Researcher: Start with the surface the binder covers. The target is a HEPN domain-containing protein from Streptomyces, possibly just one domain of it.

Target sequence: MRETSRPSNVALGHITLGGSLYEDPQTPQDWEDVALERRSDAVELRRAERHVACLYYLGFTAECFAKALCVARGRTVPRGRDGHNVLVILEQAGFSPQVLPQEVRSFLADRDVALRYQPVLPEDVKIEDEIRAANRFVSWCTTQLRRRSRTHSTGARRRNAP

Starting nanobody sequence: QVQLVESGGGLVQPGGSLRLSCAASRSISRIDEMGWYRQAPGKERESVASHYRLGGTLYADSVKGRFTISRDNAKNTVYLQMNSLKPEDTAVYYCTTVEPGSDPLSWGQGTQVTVSS

A model of the two together, with the target as the first chain:
């Protein structure tokens, strides 16, 4: 039975209390579950027009998906400062960022935890473009996670279009 | 490949409404992103609205509050409800999809919307 007294929405990536009240996610599915919760939070924040918080939570979404990929490929999950650098996490998982579209790479490169200290987004940052890029990264990640564990069960069918 | 067929365009007066439909040749229930782009004469295509399977919608600032995107998975159809139409909404409207693992957007052939008195 899960302990209900613990804060359920404490973000693990930026509030790490080594030896803390909360264990890191263990499986690819555990990391993906966290990522999807943070994405759901970002959707609500966008609806409430909370743009900085929305973008910050999309950063968590991306970070957690990248960590899911690390675990799925049997790789060590980066910690500390590198644990917040999505491009580093992807390379650790064995993926070149160059397989991603430029807008997705730009979104990932701009993930900086110092965003949480900003009252507004810079004028040249359009939240809609960031959300679109984040969602395309999520779609790419879920495809990689499913190809590893689900789609190969039929053996013959992933050569052609989706 | 998903084939997309837009319909519902036409000529409408300023302040009027139109509902665009996009029929897909395959099930859309697992398509992560579906949306609408438009291209006005002499301009680049721009995103108008996006609908995400995992939740959330996006709208261009110029249409926010006036346009609504929705999906009907049972009919394999995406809709764009366009209210309070303005002359600057005149464009060819394209339905789009981004399938899981696909880099290029799939596009329909477009439907013309003309807002004029």
């Amino acid at each position: 039975m899960r302990e209900t007294s613990r804060p359920s929405n404490v973000a693990l990536g930026h509030i790490t209390l080594g030896g803390s009240l909360y264990e890191d996610p263990q499986t690819p599915q555990d990391w993906e579950d966290v990522a999807l919760e943070r994405r759901s939070d970002a959707v609500e924040l966008r609806r409430a027009e909370r743009h900085v918080a929305c973008l910050y939570y999309l950063g968590f979404t991306a970070e957690c998906f990248a960590k899911a990929l690390c675990v799925a490929r049997g790789r060590t999950v980066p910690r500390g400062r590198d644990g917040h650098n999505v491009l580093v996490i992807l390379e650790q998982a064995g993926f070149s960022p160059q397989v991603l579209p430029q807008e997705v790479r730009s979104f990932l490169a701009d993930r900086d935890v110092a965003l949480r200290y900003q009252p507004v987004l810079p004028e040249d940052v359009k939240i809609e473009d960031e959300i679109r890029a984040a969602n395309r990264f999520v779609s790419w990640c879920t495809t990689q996670l499913r190809r590893r564990s689900r789609t190969h069960s039929t053996g013959a069918r992933r050569r052609n279009a989706p | 490949q998903v084939q997309l067929v837009e319909s519902g365009g036409g000529l409408v007066q300023p302040g009027g409404s139109l509902r665009l439909s996009c029929a897909a040749s395959r099930s859309i229930s697992r398509i992560d992103e579906m949306g609408w782009y438009r291209q006005a004469p002499g301009k680049e295509r721009e995103s108008v609205a996006s609908h995400y399977r995992l939740g959330g919608t996006l709208y261009a600032d110029s249409v926010k509050g006036r346009f609504t995107i929705s999906r009907d998975n049972a009919k394999n159809t995406v809709y764009l409800q366009m209210n309070s139409l303005k002359p600057e909404d005149t464009a060819v409207y394209y339905c789009t999809t981004v399938e899981p693992g696909s880099d290029p957007l799939s596009w329909g052939q477009g439907t013309q919307v003309t807002v004029s008195s």

Modeller: It is a largely helical, arginine-rich face, formed mainly by target residues Leu36 to Glu49 and Glu128 to Arg146. The nanobody meets it with its CDR loops and some framework. Numbering runs sequentially along each chain, without an antibody scheme. All structures and outcomes here are computed, and none is measured.

Researcher: Each variant is compared with the incumbent, the best design so far. Would Y59K hurt the binder's grip?

Modeller: Yes, it is predicted to weaken binding severely. The binder's Tyr59, in CDR2, only grazes target Glu128, yet with lysine there is no reliable docked arrangement. So slight a contact does not explain the loss. Perhaps the ring supports the nanobody's own structure, or added positive charge suits this face poorly.

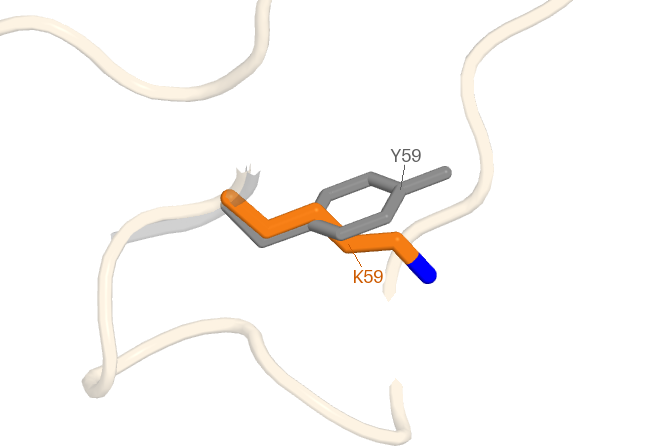
Y59K overlaid on the earlier pose, with the old side chain gray and the new one orange; target residues, blue in these close-ups, are too distant to appear here. The close-ups each come from a single predicted structure, whose polar contacts are dashed; only those that persist from model to model count as bonds in the text.

Researcher: Explain what G55L does to binding.

Modeller: It greatly impairs predicted binding. The binder's Gly55, in CDR2, hydrogen-bonds through its backbone to target Arg39, and the leucine variant has no dependable placement. Glycine needs little room and allows backbone angles that other residues resist, and either property could matter for that bond.

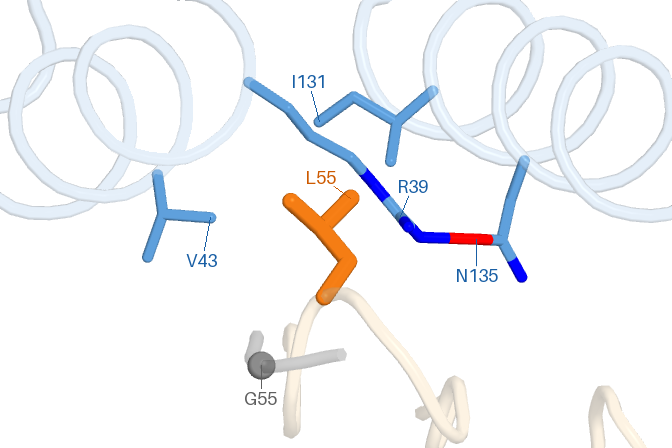
G55L with target Arg39, Val43, Ile131 and Asn135.

Researcher: Tell me whether the variant with G56K, P100S and L105E gains or loses affinity.

Modeller: It loses a great deal of predicted affinity. The original residues all make light contact: Gly56 in CDR2 with target Val43, Pro100 in CDR3 with target Ser139 and Thr143, and Leu105 in CDR3 with target Arg136. The variant cannot be docked with confidence, and the blame cannot be divided among its mutations.

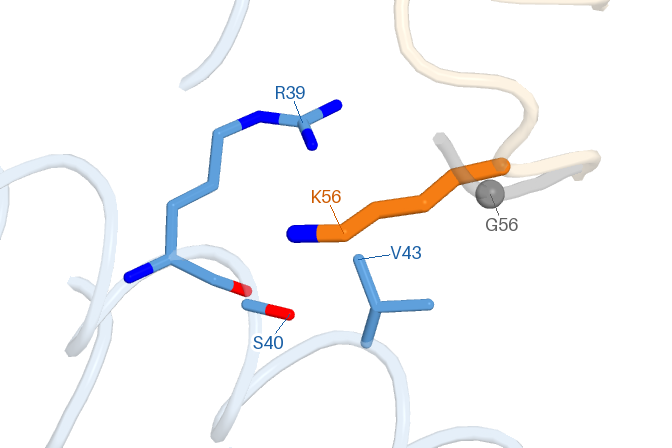
G56K overlaid on the earlier pose, with target Arg39, Ser40 and Val43.

Researcher: Could you say whether Y52P weakens or strengthens the grip?

Modeller: It weakens the modelled grip drastically. The binder's Tyr52, in CDR2, lies against target Asn135, and with proline no convincing complex forms. Proline removes the aromatic surface and restricts the backbone, which may also disturb the nearby loop residues that hold target Arg39.

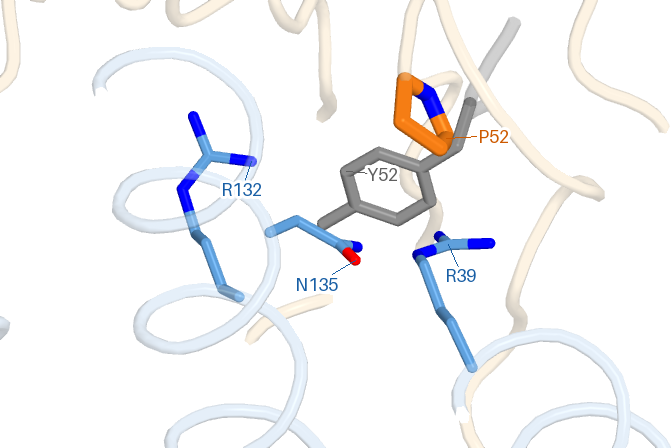
Y52P with target Arg39, Arg132 and Asn135.

Researcher: Does the P100T variant bind less or more avidly than the incumbent?

Modeller: More avidly, by prediction, so it becomes the incumbent. Where Pro100 brushes target Ser139 and Thr143, threonine settles against Thr143. Meanwhile the binder's Gly101 loses its backbone hydrogen bond to that same residue. Closer packing may outweigh the lost bond in this setting.

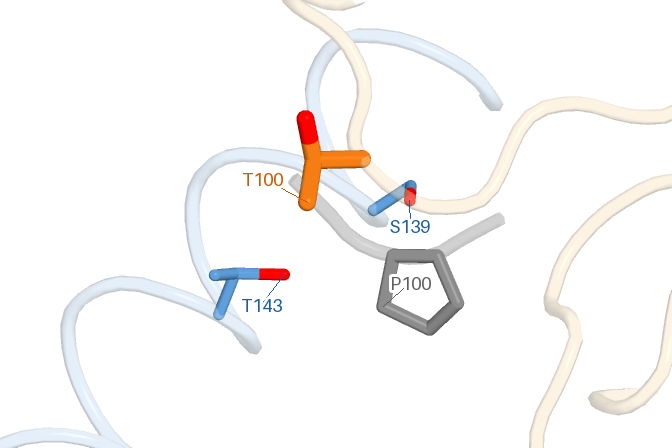
P100T with target Ser139 and Thr143.

Researcher: Does combining Y52F, R53F and T100D cost us anything?

Modeller: Yes, much of the predicted binding is lost, and the binder has no trustworthy position. In the incumbent, Tyr52 rests on target Asn135, Thr100 rests on target Thr143, and Arg53 in CDR2 has no lasting contact. The variant removes a hydroxyl, exchanges a charge for a hydrophobic ring and puts an acid at a packing site. Any of these could be responsible.

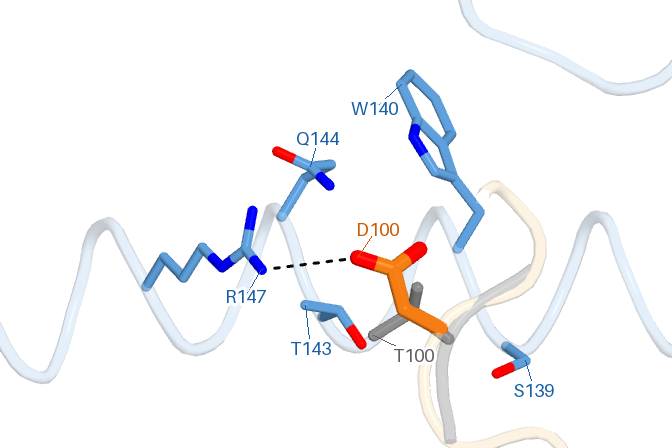
T100D with target Ser139, Trp140, Thr143, Gln144 and Arg147.

Researcher: Would V98Y hurt the grip?

Modeller: No, it is predicted to improve it, and Tyr98 joins Thr100 in the incumbent. Val98, in CDR3, has only a glancing contact with target Arg136 in the P100T design, whereas tyrosine packs against it. An aromatic ring offers a good surface for arginine's long chain and flat, charged tip, which probably helps. The binder's Thr100 also shifts its packing from target Thr143 to Trp140.

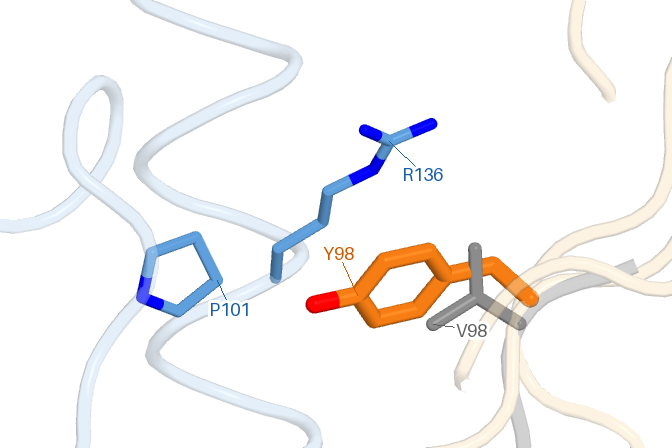
V98Y with target Pro101 and Arg136.

Researcher: Explain what Y98W does to binding.

Modeller: It impairs predicted binding, so tyrosine stays. Tryptophan keeps the packing against target Arg136 and extends it to Ser139, so the contacts alone do not account for the decline. The larger ring may fit less comfortably, or tyrosine's hydroxyl may be useful.

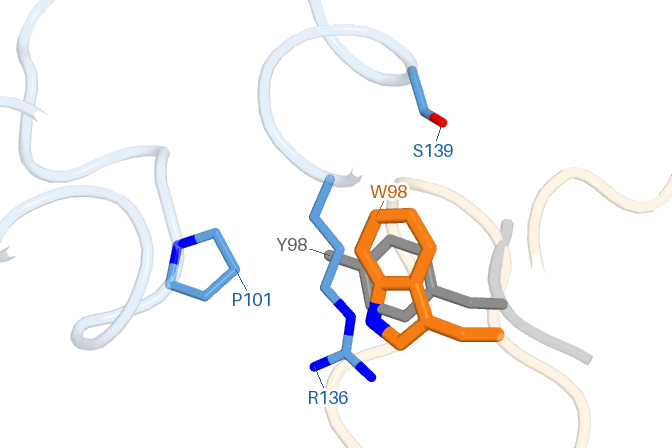
Y98W with target Pro101, Arg136 and Ser139.

Researcher: Tell me whether D32N, L54E and Y98E together gain or lose affinity.

Modeller: They lose heavily in predicted affinity, leaving no credible docking. The binder's Asp32, in CDR1, packs against and hydrogen-bonds to target Ser139. Its Leu54, in CDR2, lies along target Arg39 and bonds to it through the backbone, while Tyr98 covers target Arg136. Glutamates might seem natural partners for those arginines, but they replace useful packing surfaces. No single mutation is isolated here.

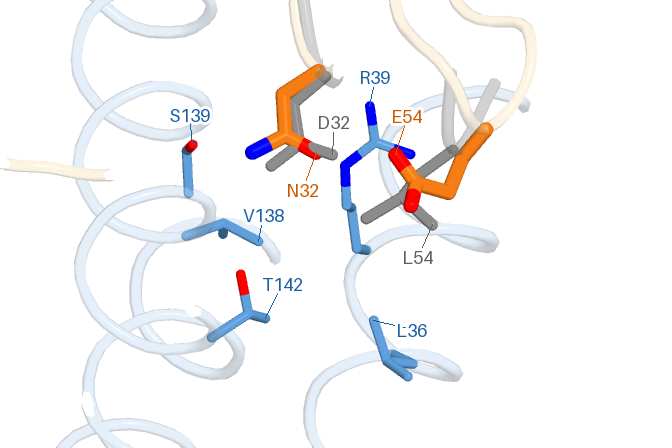
L54E and D32N overlaid on the earlier pose, with target Leu36, Arg39, Val138, Ser139 and Thr142.

Researcher: Do S50W, G55D and Y98E together weaken or strengthen the grip?

Modeller: They weaken it sharply in the prediction, and the binder's placement becomes uncertain. A bulky ring replaces Ser50 in CDR2, which just reaches target Arg132. Acids replace the glycine bonded to target Arg39 and the tyrosine against target Arg136. The culprit is unclear, but adding negative charge near arginines is evidently not enough to carry this combination.

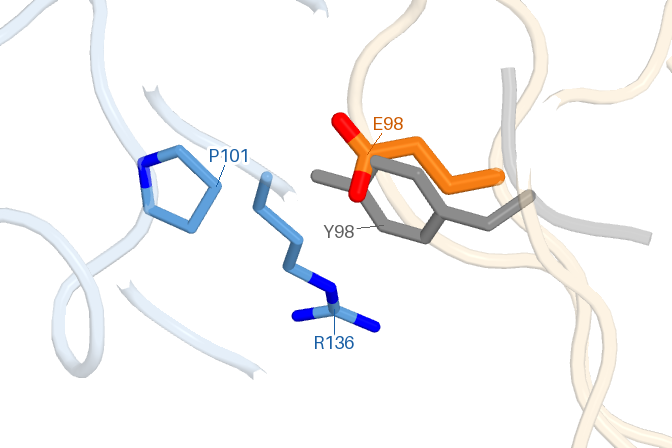
Y98E with target Pro101 and Arg136.

Researcher: Does the G55K variant bind less or more avidly than the incumbent?

Modeller: Far less avidly, as modelled. Gly55's backbone bond to target Arg39 gives way to a complex with no settled geometry. Lysine could repel the arginine, but uncharged leucine also fares badly here, as does the combination containing aspartate. The simpler inference is that this position needs glycine's small size or flexibility.

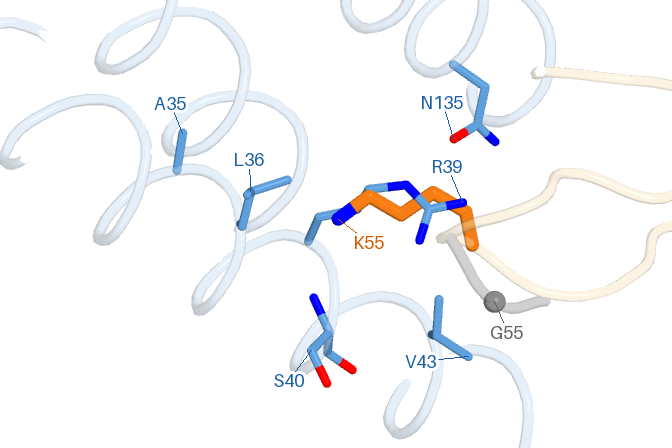
G55K overlaid on the earlier pose, with target residues including Leu36, Arg39, Val43 and Asn135.

Researcher: Does G101K cost us anything?

Modeller: Yes, the predicted cost is large, with no reliable pose remaining. The binder's Gly101, in CDR3, has no persistent target contact in the incumbent, so a lost interaction is not the explanation. A long, positive side chain might crowd the neighbouring target helix or change the loop's shape.

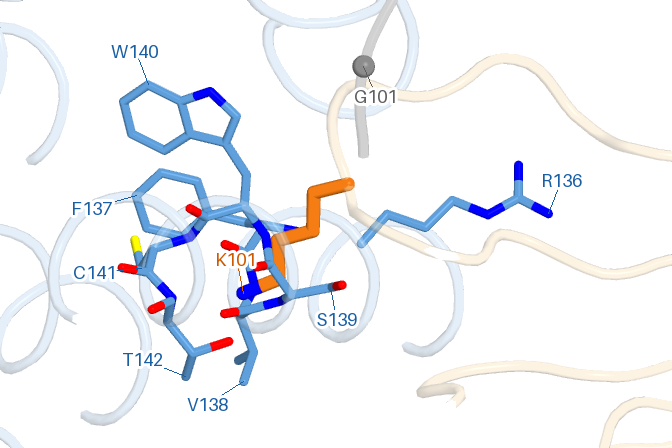
G101K overlaid on the earlier pose, with target residues Arg136 through Thr142.

Researcher: Would the variant with D32E, G56L and Y98V hurt the grip?

Modeller: Yes, it is expected to weaken binding greatly, and it does not dock convincingly. It lengthens the acid that bonds to target Ser139, adds bulk at a glycine skimming target Val43, and removes the ring from target Arg136. Earlier designs dock with Val98, so that reversal alone seems unlikely to explain the whole loss.

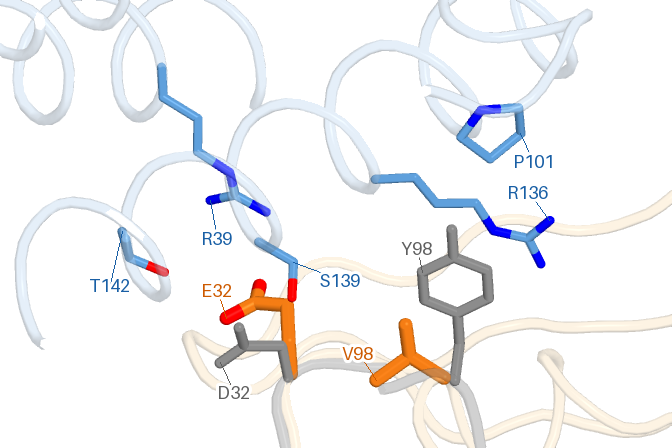
D32E and Y98V overlaid on the earlier pose, with target Arg39, Pro101, Arg136, Ser139 and Thr142.

Researcher: Explain what Y98R does to binding.

Modeller: It severely impairs predicted binding. Tyr98's packing against target Arg136 is gone, with no well-defined complex in its place. Arginine would set one positive charge against another, a plausible reason why it does so poorly where valine, tyrosine and tryptophan all allow docking.

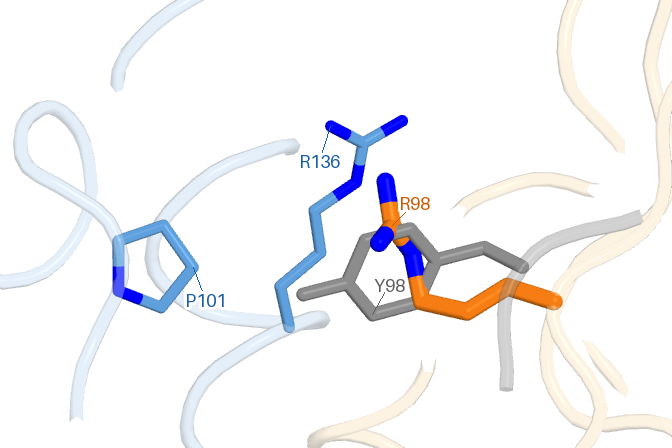
Y98R with target Pro101 and Arg136.

Researcher: Tell me whether the S102N variant gains or loses affinity.

Modeller: Neither; predicted affinity is about the same, and the incumbent stays. At this CDR3 position, neither serine nor asparagine keeps in touch with the target. Exchanging one small polar residue for another seems to matter little there.

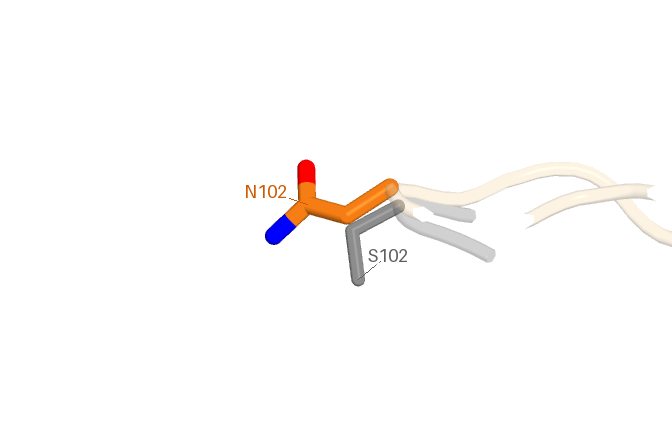
S102N, with no target residue near enough to be drawn.

Researcher: Could you say whether E33R weakens or strengthens the grip?

Modeller: It weakens the computed grip enormously. The binder's Glu33, in CDR1, forms a salt bridge with target Arg136, and the arginine variant finds no dependable position. Reversing the charge probably turns attraction into repulsion, echoing Y98R beside the same target residue.

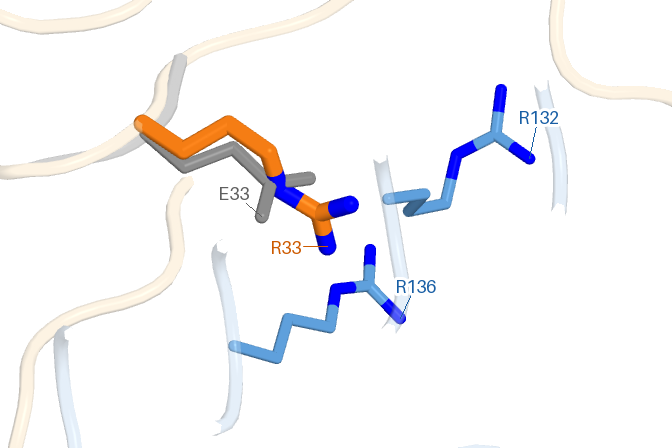
E33R overlaid on the earlier pose, with target Arg132 and Arg136.

Researcher: Does the variant with D32N alone bind less or more avidly than the incumbent?

Modeller: Much less avidly, according to the prediction. Asp32 packs and hydrogen-bonds at target Ser139, while the asparagine variant cannot be placed with confidence. Asparagine is similar in size and can still form hydrogen bonds, which suggests that the carboxylate matters, as a stronger acceptor or as negative charge near a positive face. This mutation could by itself account for the loss in the earlier combination containing it.

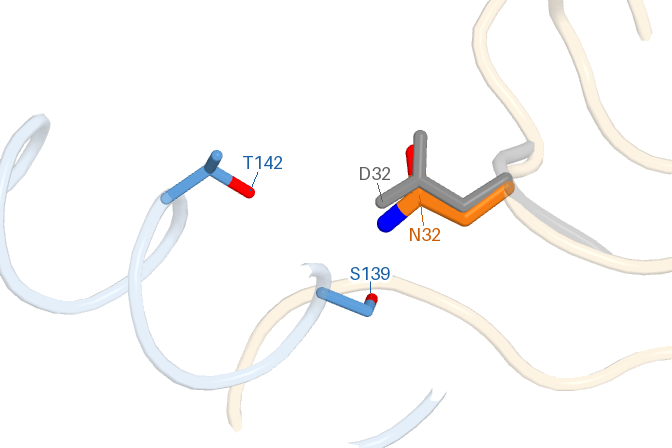
D32N overlaid on the earlier pose, with target Ser139 and Thr142.

Researcher: Does combining R30S, T100P and S102N cost us anything?

Modeller: No, it gains predicted binding and becomes the incumbent. Position 30, in CDR1, and position 102 make no lasting target contact before or after. Thr100 in the outgoing incumbent packs against target Ser139 and Trp140 and hydrogen-bonds to Thr143. Proline keeps that packing without the bond, so the contacts do not explain the gain.

Removing Arg30 may ease repulsion from the target, or proline may steady the loop now that Tyr98 is present. S102N changes little alone, but the other mutations are not tested singly on this background, so none can take the credit.

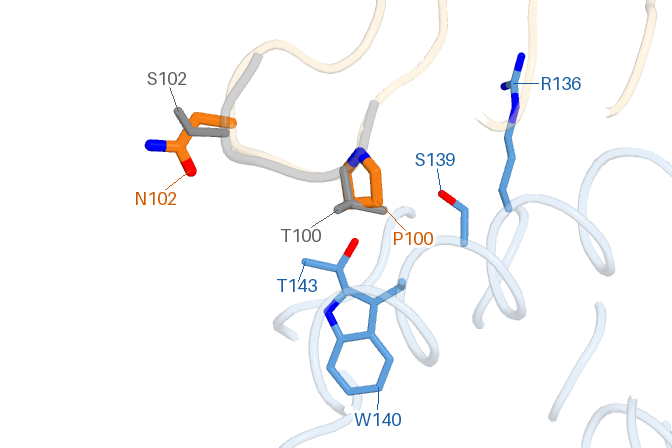
T100P and S102N with target Arg136, Ser139, Trp140 and Thr143.

Researcher: Which design is best overall?

Modeller: That variant, which is predicted to bind far better than the start and has a confidently modelled interface. Position 100 is proline again, so the net mutations are R30S, V98Y and S102N.

Final sequence: QVQLVESGGGLVQPGGSLRLSCAASRSISSIDEMGWYRQAPGKERESVASHYRLGGTLYADSVKGRFTISRDNAKNTVYLQMNSLKPEDTAVYYCTTYEPGNDPLSWGQGTQVTVSS

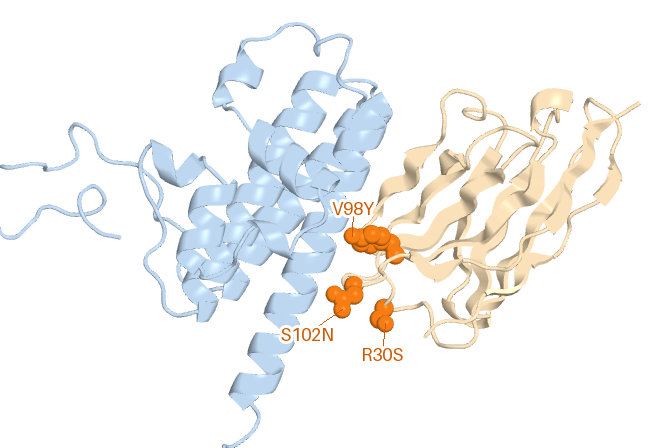
The whole final complex, with the target pale blue, the binder pale orange and the side chains that differ from the start as orange spheres.

Researcher: What does this target want from a binder?

Modeller: The predictions favor meeting target Arg136 with both an acid, Glu33, and an aromatic ring, Tyr98. At target Ser139 they favor aspartate at binder position 32. A compact residue at binder position 100 packs against target Ser139 and Trp140, and the choice between proline and threonine may depend on the rest of the binder.

In CDR2, they favor keeping Gly55, whose backbone joins that of Leu54 in holding target Arg39, along with Tyr52 against target Asn135 and Tyr59 at the margin. The binder's Leu58 provides a hydrophobic surface against target Glu128, Ile131 and Arg132, while framework Ser47 hydrogen-bonds to target Arg132 and Lys64 pairs with target Glu49. These last positions are never mutated, so their preferences remain unknown.

The predictions disfavor positive residues at binder positions 33, 55, 59, 98 and 101, bulk in place of Gly55, proline at 52, asparagine at 32 and enlarging Tyr98 to tryptophan. Although this face is rich in arginine, the combinations that add acids also fare badly, so the predictions favor negative charge at the established sites, with the packing and loop shape around it preserved.